# Tuning a minibinder against a Rhizobium DUF5655 protein

A tryptophan lies on a β-strand of our target, a DUF5655 domain-containing protein from Rhizobium. Its broad ring has a second tryptophan for company, in a site that also holds tyrosines, lysines and arginines.

Target sequence: MTIENKMTGDFRSKPKTMEMAEKIITFTKGLGPSRQEIKGQMTFAGKRKFLWMWTYGGTGDGTLYLTVCLDREVKDPHFHYVKQTSPTRWNHHVVVKSLDQIESPWFKDLVKAGYDFANK

Starting binder, 64 residues: EELTEEDVDVNVRFDDKGNVIVTASATGSSNPDDLYVELPKDTEKYEIEAYYKDGKLKVVIVEQ

Here is the predicted structure of the unmutated complex.
């Protein structure tokens, strides 16, 4: 028996959302060293955090929210929104609704860009 | 002079009702969890800037 994901109560009873998160976690760990934390959100950090993943108790299974932090504003219709959080940092928000999105080159390149920024 | 805005990690998100949630933390602070702010809905209404200065995490929120 594997450990039930009790530490992420918002993911409870959301197996599709959990599968999405697990795939992103696996890909992100494959990029190189980073520090994973699970508190109110799942986060990955190099010198700074670059990836946040979350859901809410009221969100249906199969939806995962995600932010990638970059040192530039990227305009792309895939983003739900982009928000500047400091003179040098922008949050880029994606609503993930399918495994196909996670497997796409666009998504993988986004996460790689966040990872690269976090290690500058 | 030691710590800059680069030492603050911020996520601006929304809940399932559209309220804005700002979570901010500072690398090396004694409180890793840390600043949590809820704002009334619509992220477009808020300009948010977070930085770490003089040992304190600061978030400036301006409603447009």
């Amino acid at each position: 028996m594997t450990i039930e994901n009790k530490m992420t109560g918002d993911f409870r009873s959301k197996p599709k959302t959990m599968e999405m998160a697990e795939k992103i976690i696996t890909f992100t760990k494959g990029l190189g060293p980073s520090r994973q934390e699970i508190k109110g959100q799942m986060t990955f950090a190099g010198k700074r955090k670059f990836l946040w993943m979350w859901t809410y108790g009221g969100t249906g299974d199969g939806t995962l929210y995600l932010t990638v932090c970059l040192d530039r504003e990227v305009k792309d219709p895939h983003f739900h929104y982009v928000k500047q959080t400091s003179p040098t940092r922008w949050n880029h928000h994606v609503v993930v609704k399918s495994l196909d999105q996670i497997e796409s080159p666009w998504f993988k390149d986004l996460v790689k860009a966040g990872y690269d920024f976090a290690n500058k | 002079e030691e710590l800059t805005e680069e030492d603050v990690d911020v996520n601006v998100r929304f809940d399932d009702k559209g309220n804005v949630i700002v979570t901010a933390s500072a690398t090396g602070s004694s409180n890793p969890d840390d600043l949590y702010v809820e704002l009334p809905k619509d992220t477009e209404k808020y300009e948010i800037e977070a930085y770490y200065k003089d040992g304190k995490l600061k978030v400036v929120i301006v409603e447009q």

Every structure and every shift in binding described here was computed, and none was checked by experiment.

In the starting model, the binder's first strand made backbone hydrogen bonds to target residues including Arg89, Asn91 and Tyr56. Binder Asp9 formed a salt bridge with target Arg89, and binder Asn11 rested against target Trp52. In each round, a script mutated the parent sequence, meaning the best binder so far.

## Round 1: D15E/D33I/A50E

Following D15E/D33I/A50E, the complex was predicted to be far less stable. Binder Asp15 had leaned on target Tyr56, binder Ala50 had grazed target Thr85, and binder Asp33 had no regular partner. The variant could not be placed reliably, leaving the cause unclear, and was dropped.

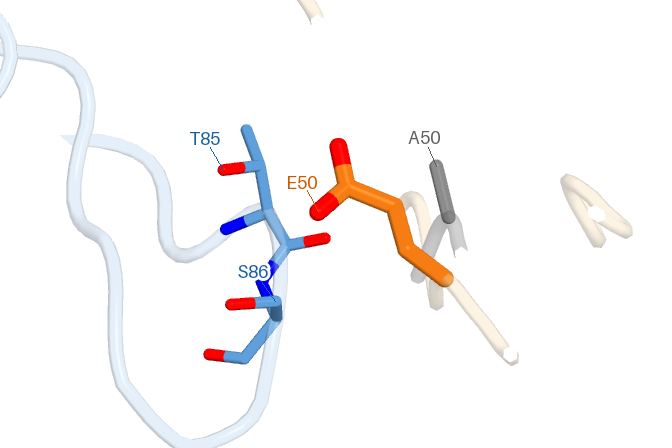
A50E overlaid on the parent's pose near target Thr85 and Ser86, with the old side chain gray, the new one orange and target residues blue. Here and below, any dashes link polar atoms that lie close in one sampled model; the discussion ignores those that don't recur across predictions.

## Round 2: D9T/E49L/A50K

D9T/E49L/A50K badly hurt predicted binding and was discarded. Binder Asp9 had lain against target Arg48 and Lys49 while pairing with Arg89, a salt bridge that neutral threonine cannot make. That loss may have mattered, but no dependable model emerged to separate it from the mutations beside target Thr85.

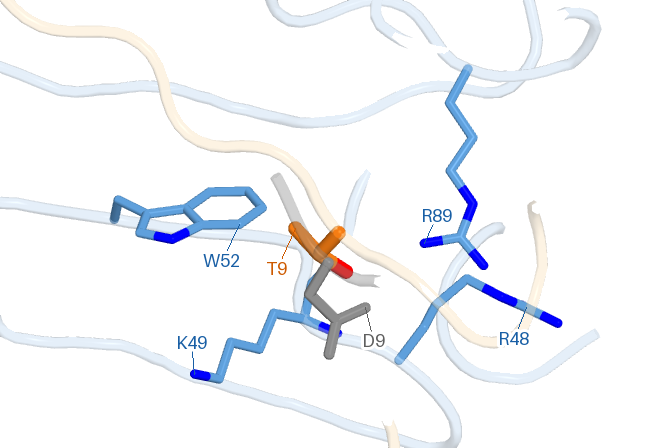
D9T overlaid on the parent's pose, with target Arg48, Lys49 and Arg89.

## Round 3: N11L/F14V/D16E

N11L/F14V/D16E brought a predicted gain in complex formation and became the parent sequence. Binder Asn11 had hydrogen-bonded to target Gln41 and Thr67; leucine instead nestled against both, along with Trp52 and Trp54. A nonpolar side chain plausibly suited those rings.

Binder Val14 lost phenylalanine's contact with target His80 but added a backbone hydrogen bond to Tyr81. The binder's longer Glu16 reached target Thr59 and Tyr65 with hydrogen bonds. Any of these changes could have contributed.

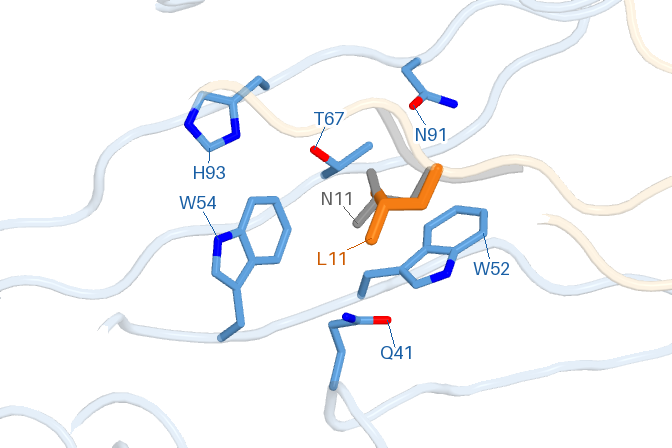
N11L among target Gln41, Trp52, Trp54 and Thr67.

## Round 4: E49D/A50L

The E49D/A50L variant's predicted affinity decreased, so the parent sequence stayed. Binder residue 49 lost its contact with target Pro87, and binder residue 50 its backbone pairing with target Thr85. Backbone hydrogen bonds from binder Thr43 and Tyr46 to target Lys83 also vanished, suggesting that this edge of the binder had shifted.

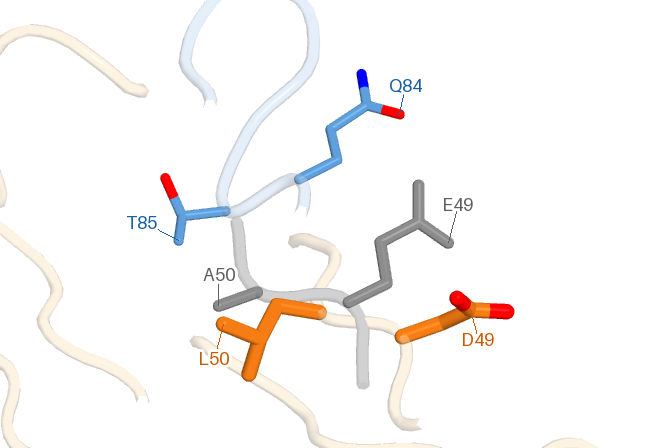
E49D/A50L near target Gln84 and Thr85, with the parent overlaid on the new pose.

## Round 5: V14F/T27S/V62I

V14F/T27S/V62I was predicted to associate more readily than the parent sequence, and replaced it. Restored binder Phe14 touched target Tyr81 without valine's backbone bond to it. Binder Ser27 stayed against target Arg48 and added a backbone hydrogen bond to Arg35, while binder Ile62 had no lasting contact.

Elsewhere, binder Asp34 gained a salt bridge with target Lys39, and binder Glu16 swapped target Thr59 for the Gly58 backbone. With contacts shifting so widely, phenylalanine could not claim the credit.

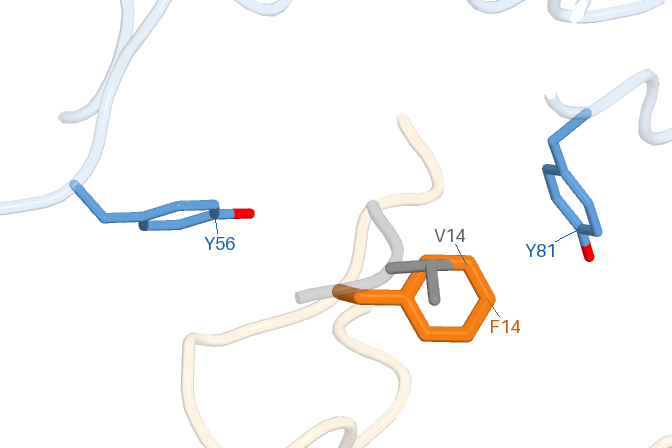
V14F beside target Tyr56 and Tyr81.

## Round 6: F14V/Y46Q

After F14V/Y46Q, the modelled complex was much less stable, and neither mutation was kept. Binder Phe14 had rested on target Tyr81, and binder Tyr46 on target Lys83; the variant's arrangement was uncertain. Valine had been part of the round 3 gain, so losing Tyr46's ring was a reasonable suspect, though valine may also have cost something.

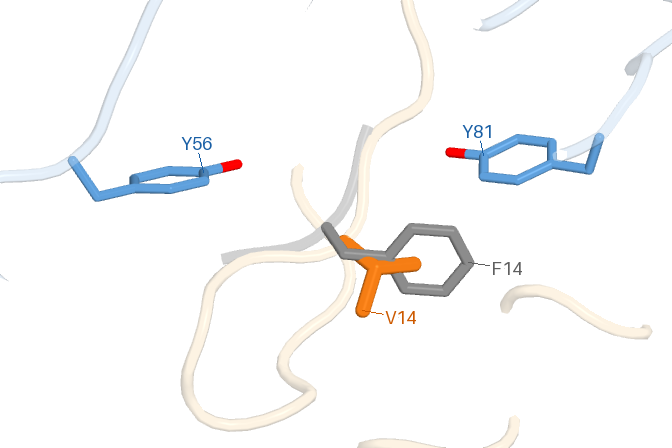
F14V beside target Tyr56 and Tyr81.

## Round 7: R13V/F14I/A26Y

R13V/F14I/A26Y severely weakened computed binding and was set aside. Binder Arg13 had lain against target Trp54, and binder Phe14 against target Tyr81. Shorter, branched side chains might have covered those rings poorly, but without a trustworthy pose, the added bulk at binder position 26 could not be excluded.

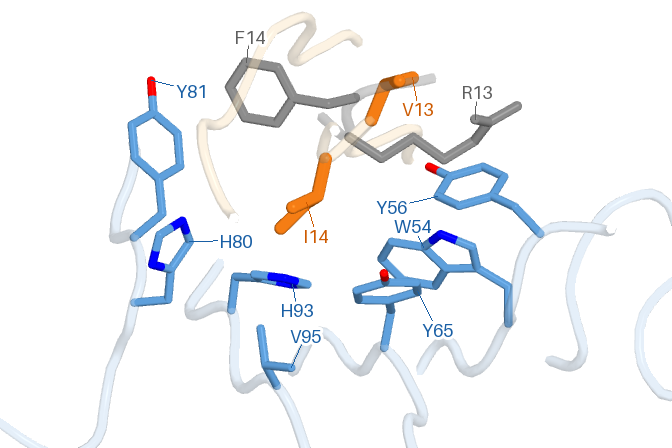
R13V/F14I with target Trp54, Tyr56 and Tyr81.

## Round 8: E5L/D9Y/L11M

E5L/D9Y/L11M caused a large predicted loss in complex formation and was rejected. No clear binding mode emerged. Tyrosine removed the binder charge that had paired with target Arg89, while methionine put a more flexible chain where leucine had met the target's tryptophans. Binder Glu5 had only brushed target Pro87.

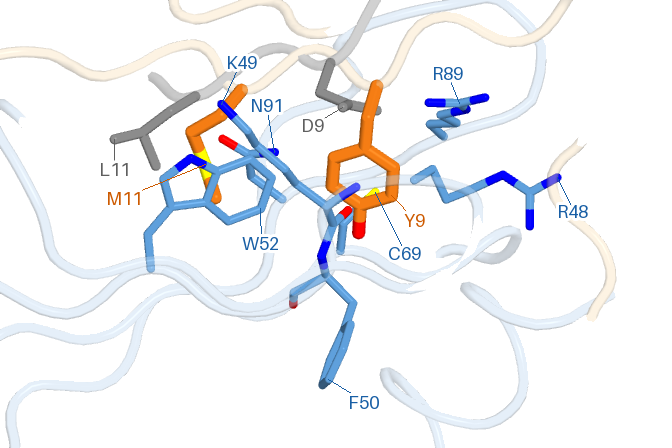
D9Y/L11M overlaid on the parent's pose, with target Lys49, Trp52 and Arg89.

## Round 9: L11R/D15A/E16G/D34A

Predicted affinity fell steeply for L11R/D15A/E16G/D34A, leaving the parent sequence in place. The variant's position was unresolved, but several costs were plausible. Arginine brought charge to the binder's nonpolar contact with target Trp52 and Trp54, glycine removed a side chain resting on target Tyr56, and D34A ruled out the salt bridge to target Lys39.

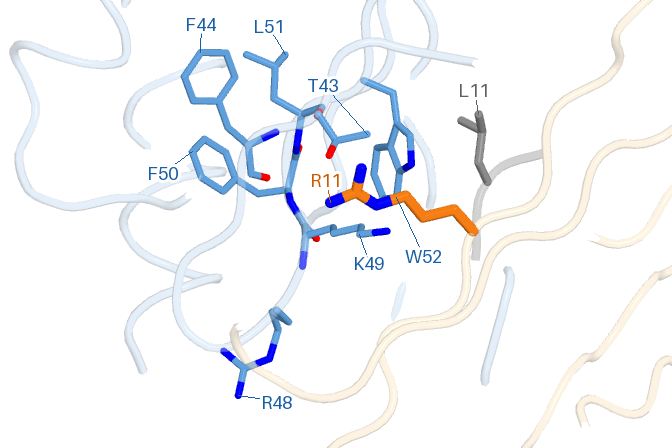
L11R overlaid on the parent's pose, near target Arg48, Lys49 and Trp52.

## Round 10: E6D/L11A/E16N

E6D/L11A/E16N was expected to associate far less readily and went no further. With no reliable structure, one guess was that alanine was too small to span target Trp52 and Trp54. Binder Glu6, whose backbone had bonded to target Arg89, and binder Glu16, beside target Tyr56, were shortened too.

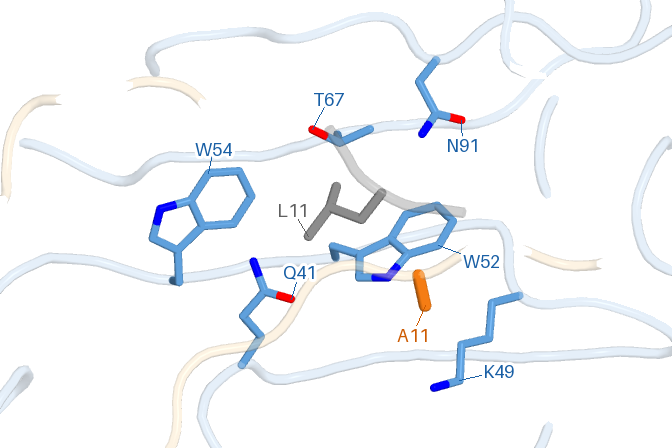
L11A among target Gln41, Trp52, Trp54 and Thr67.

## Round 11: S27D/I48Q

With S27D/I48Q, the complex was computed to be far less stable, and the parent sequence stood. Binder Ser27 had contacted target Arg35 and Arg48, while binder Ile48 had skimmed target Thr85. An acid near arginines looks attractive, so the old contacts did not explain the result, and the new ones were undetermined.

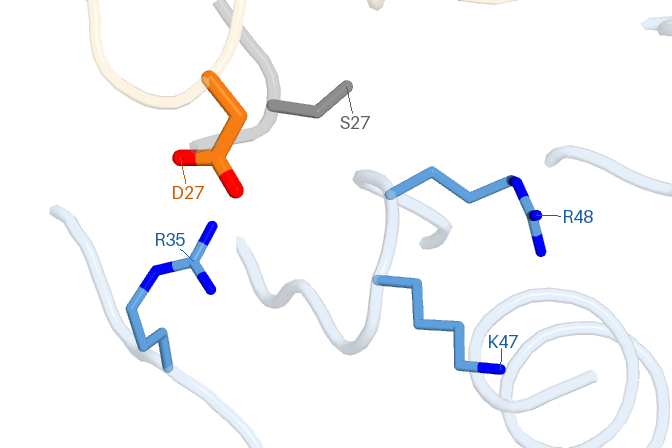
S27D with target Arg35, Lys47 and Arg48.

## Round 12: T23I/S30E

T23I/S30E helped predicted binding and was carried forward. Neither binder position had consistently touched the target. Afterwards, binder Ile23 just reached target Gln41, binder Glu30 remained free, and binder Asp34 sat near the similarly charged target Glu37. These contacts offered no clear reason for the gain.

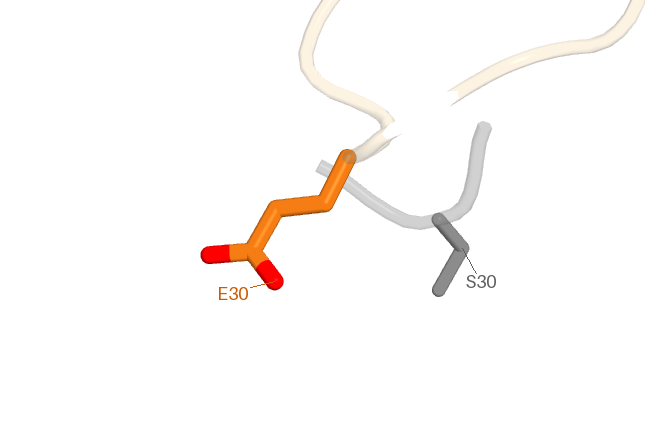
S30E, with no target residue close enough to draw.

## Round 13: A26L/S29E/N31D/D34E

A26L/S29E/N31D/D34E produced a computed gain in complex formation and became the parent sequence. Previously unengaged binder positions 29 and 31 made backbone hydrogen bonds to target Arg35 and Glu37, respectively. Binder Asp31 took over the salt bridge to target Lys39, while binder Glu34 paired with target Lys49.

Binder Glu30 also settled against target Arg35, though binder Leu26 found no partner. The acidic loop seemed to complement this basic patch, perhaps outweighing repulsion between binder Asp31 and target Glu37.

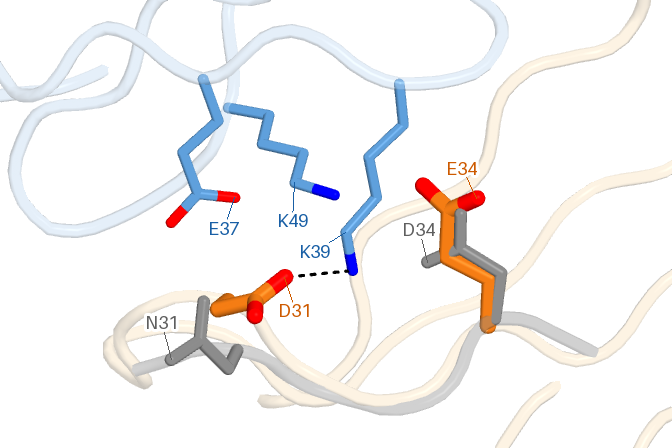
N31D/D34E with target Glu37, Lys39 and Lys49.

## Round 14: V12M/G28Q/E30H/D31E

Following V12M/G28Q/E30H/D31E, predicted complex stability dropped sharply, and the variant was discarded. Binder Gly28 had paired backbones with target Lys47, possibly in a shape that glutamine adopts less easily. The mutations also altered residues touching target Lys83, Arg35 and Lys39, and no credible pose showed which mattered.

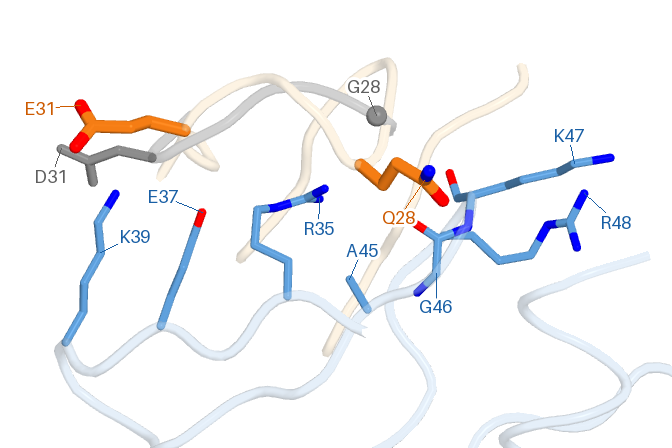
G28Q/D31E overlaid on the parent's pose, with target Glu37, Lys39 and Lys47.

## Round 15: D9N/E30K

D9N/E30K greatly harmed modelled binding and was not retained. The variant had no well-defined placement, but charge offered an explanation. Asparagine kept roughly the shape of binder Asp9 without its salt bridge to target Arg89, and lysine reversed the binder's charge beside target Arg35.

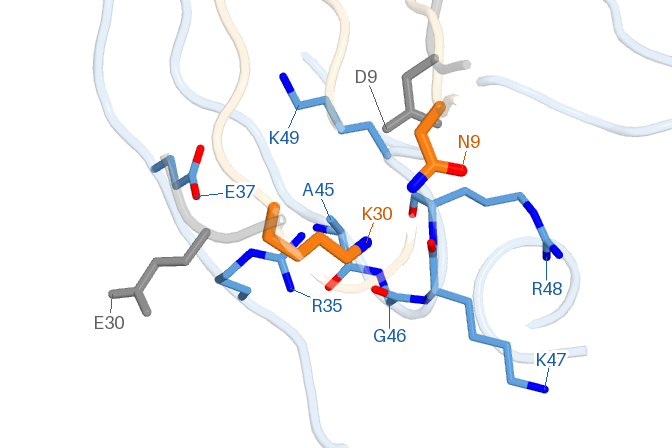
D9N/E30K overlaid on the parent's pose, with target Arg35, Arg48 and Lys49.

## Round 16: L11D/G28Y/E29T/E49Y

L11D/G28Y/E29T/E49Y gave a large computed loss in complex formation and was dropped. Binder Asp11 hydrogen-bonded to target Asn91 and His93 but lost leucine's contacts with target Gln41 and Trp54. Those bonds may not have repaid the cost of taking a charge out of water.

Binder Tyr28 kept the backbone pairing with target Lys47, so that bond did not require glycine. Binder Thr29 lost the bond to target Arg35, and binder Tyr49 stayed unengaged.

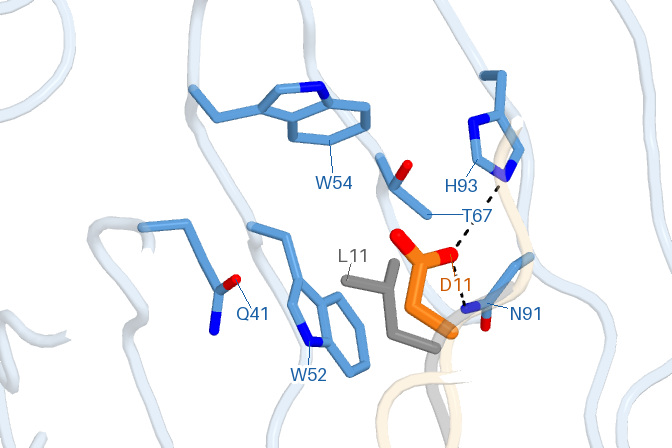
L11D among target Trp52, Trp54, Asn91 and His93.

## Round 17: E6D/D15Y/E34Q

The E6D/D15Y/E34Q variant's computed affinity decreased greatly, so the parent sequence remained. Glutamine could not preserve binder Glu34's salt bridge with target Lys49. However, the variant's geometry was uncertain, and the mutations near target Arg89 and Tyr56 could also have been responsible.

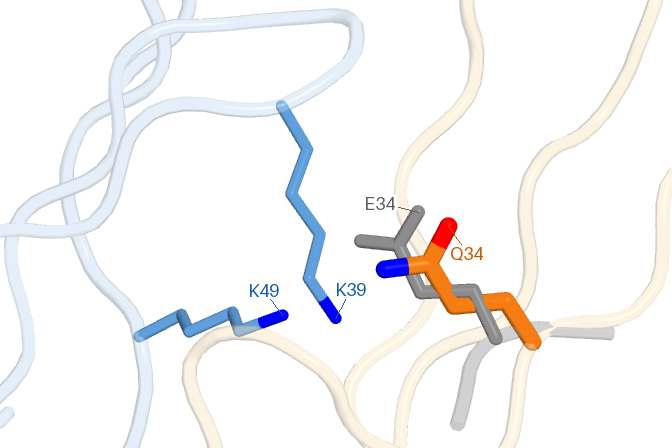
E34Q overlaid on the parent's pose, with target Lys39 and Lys49.

## Round 18: D9L/E16R/E29G

D9L/E16R/E29G was predicted to associate much less readily and was rejected. It replaced binder acids that had contacted target Arg89, Tyr56 and Arg35, respectively. No convincing pose resulted, although a less negative binder would plausibly be less attracted to this basic site.

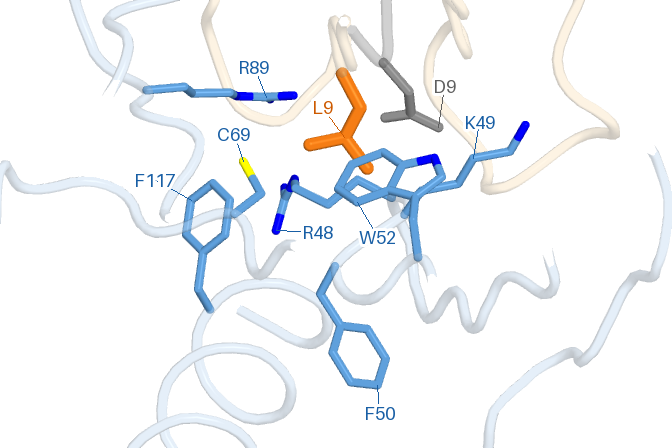
D9L overlaid on the parent's pose, with target Arg48, Lys49 and Arg89.

## Round 19: I23F/E30R/I48F

After I23F/E30R/I48F, the modelled complex was far less stable, and the parent sequence was kept. Binder Phe48 made fuller contact with target Lys83 than isoleucine had, while binder Phe23 still only grazed target Gln41. Binder Arg30 stayed against target Arg35, now with a like charge, and binder Glu16 lost target Tyr56 and Gly58. Either effect might have outweighed the extra packing.

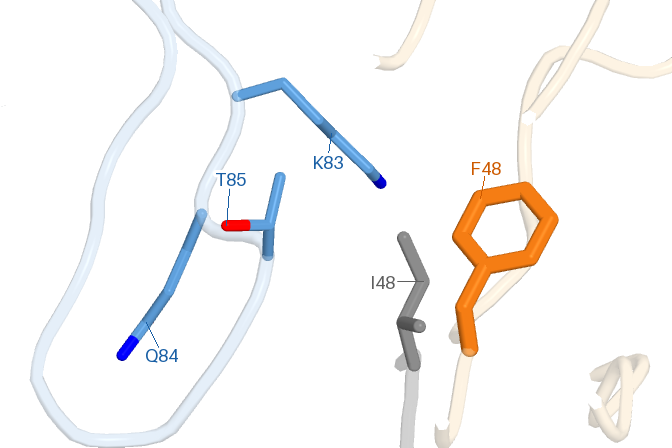
I48F beside target Lys83, Gln84 and Thr85.

## What the predictions favor

The best design came from round 13, with far better predicted binding than the start. It carried N11L/D16E/T23I/A26L/T27S/S29E/S30E/N31D/D34E/V62I.

Final binder: EELTEEDVDVLVRFDEKGNVIVIASLSGEEDPDELYVELPKDTEKYEIEAYYKDGKLKVVIIEQ

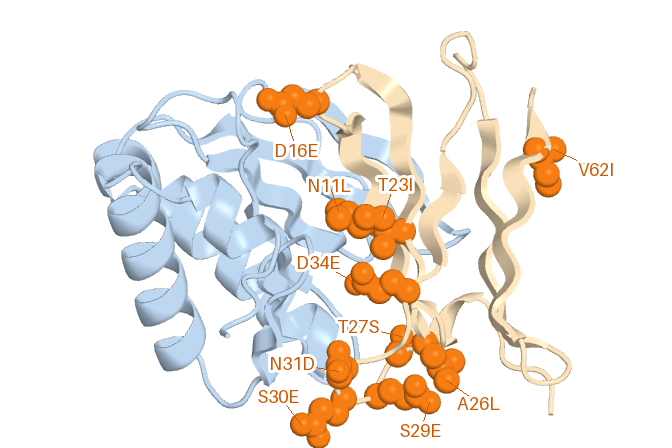
The final complex, with the target pale blue, the binder pale orange and side chains that differ from the start as orange spheres.

Because every round combined mutations, these preferences are inferences. The predictions favor a binder strand whose backbone bonds to target Arg89, Asn91 and Tyr56. Along it, they favor aspartate at binder position 9, paired with target Arg89, and leucine at binder position 11, against target Trp52 and Trp54. Every variant that replaced either fared far worse.

Supporting contacts came from binder Val10 on target Thr85, binder Arg13 on target Trp54, binder Glu16 on target Tyr56, and binder Val12 and Tyr46 on target Lys83. Binder position 14 was less clear, since both valine and phenylalanine appeared in gains.

The predictions also favor an acidic binder loop, with Glu30, Asp31 and Glu34 facing target Arg35, Lys39 and Lys49. They argue against neutralizing or reversing those charges, putting a charged or tiny side chain at binder position 11, or loosening the binder's hold on target Lys83.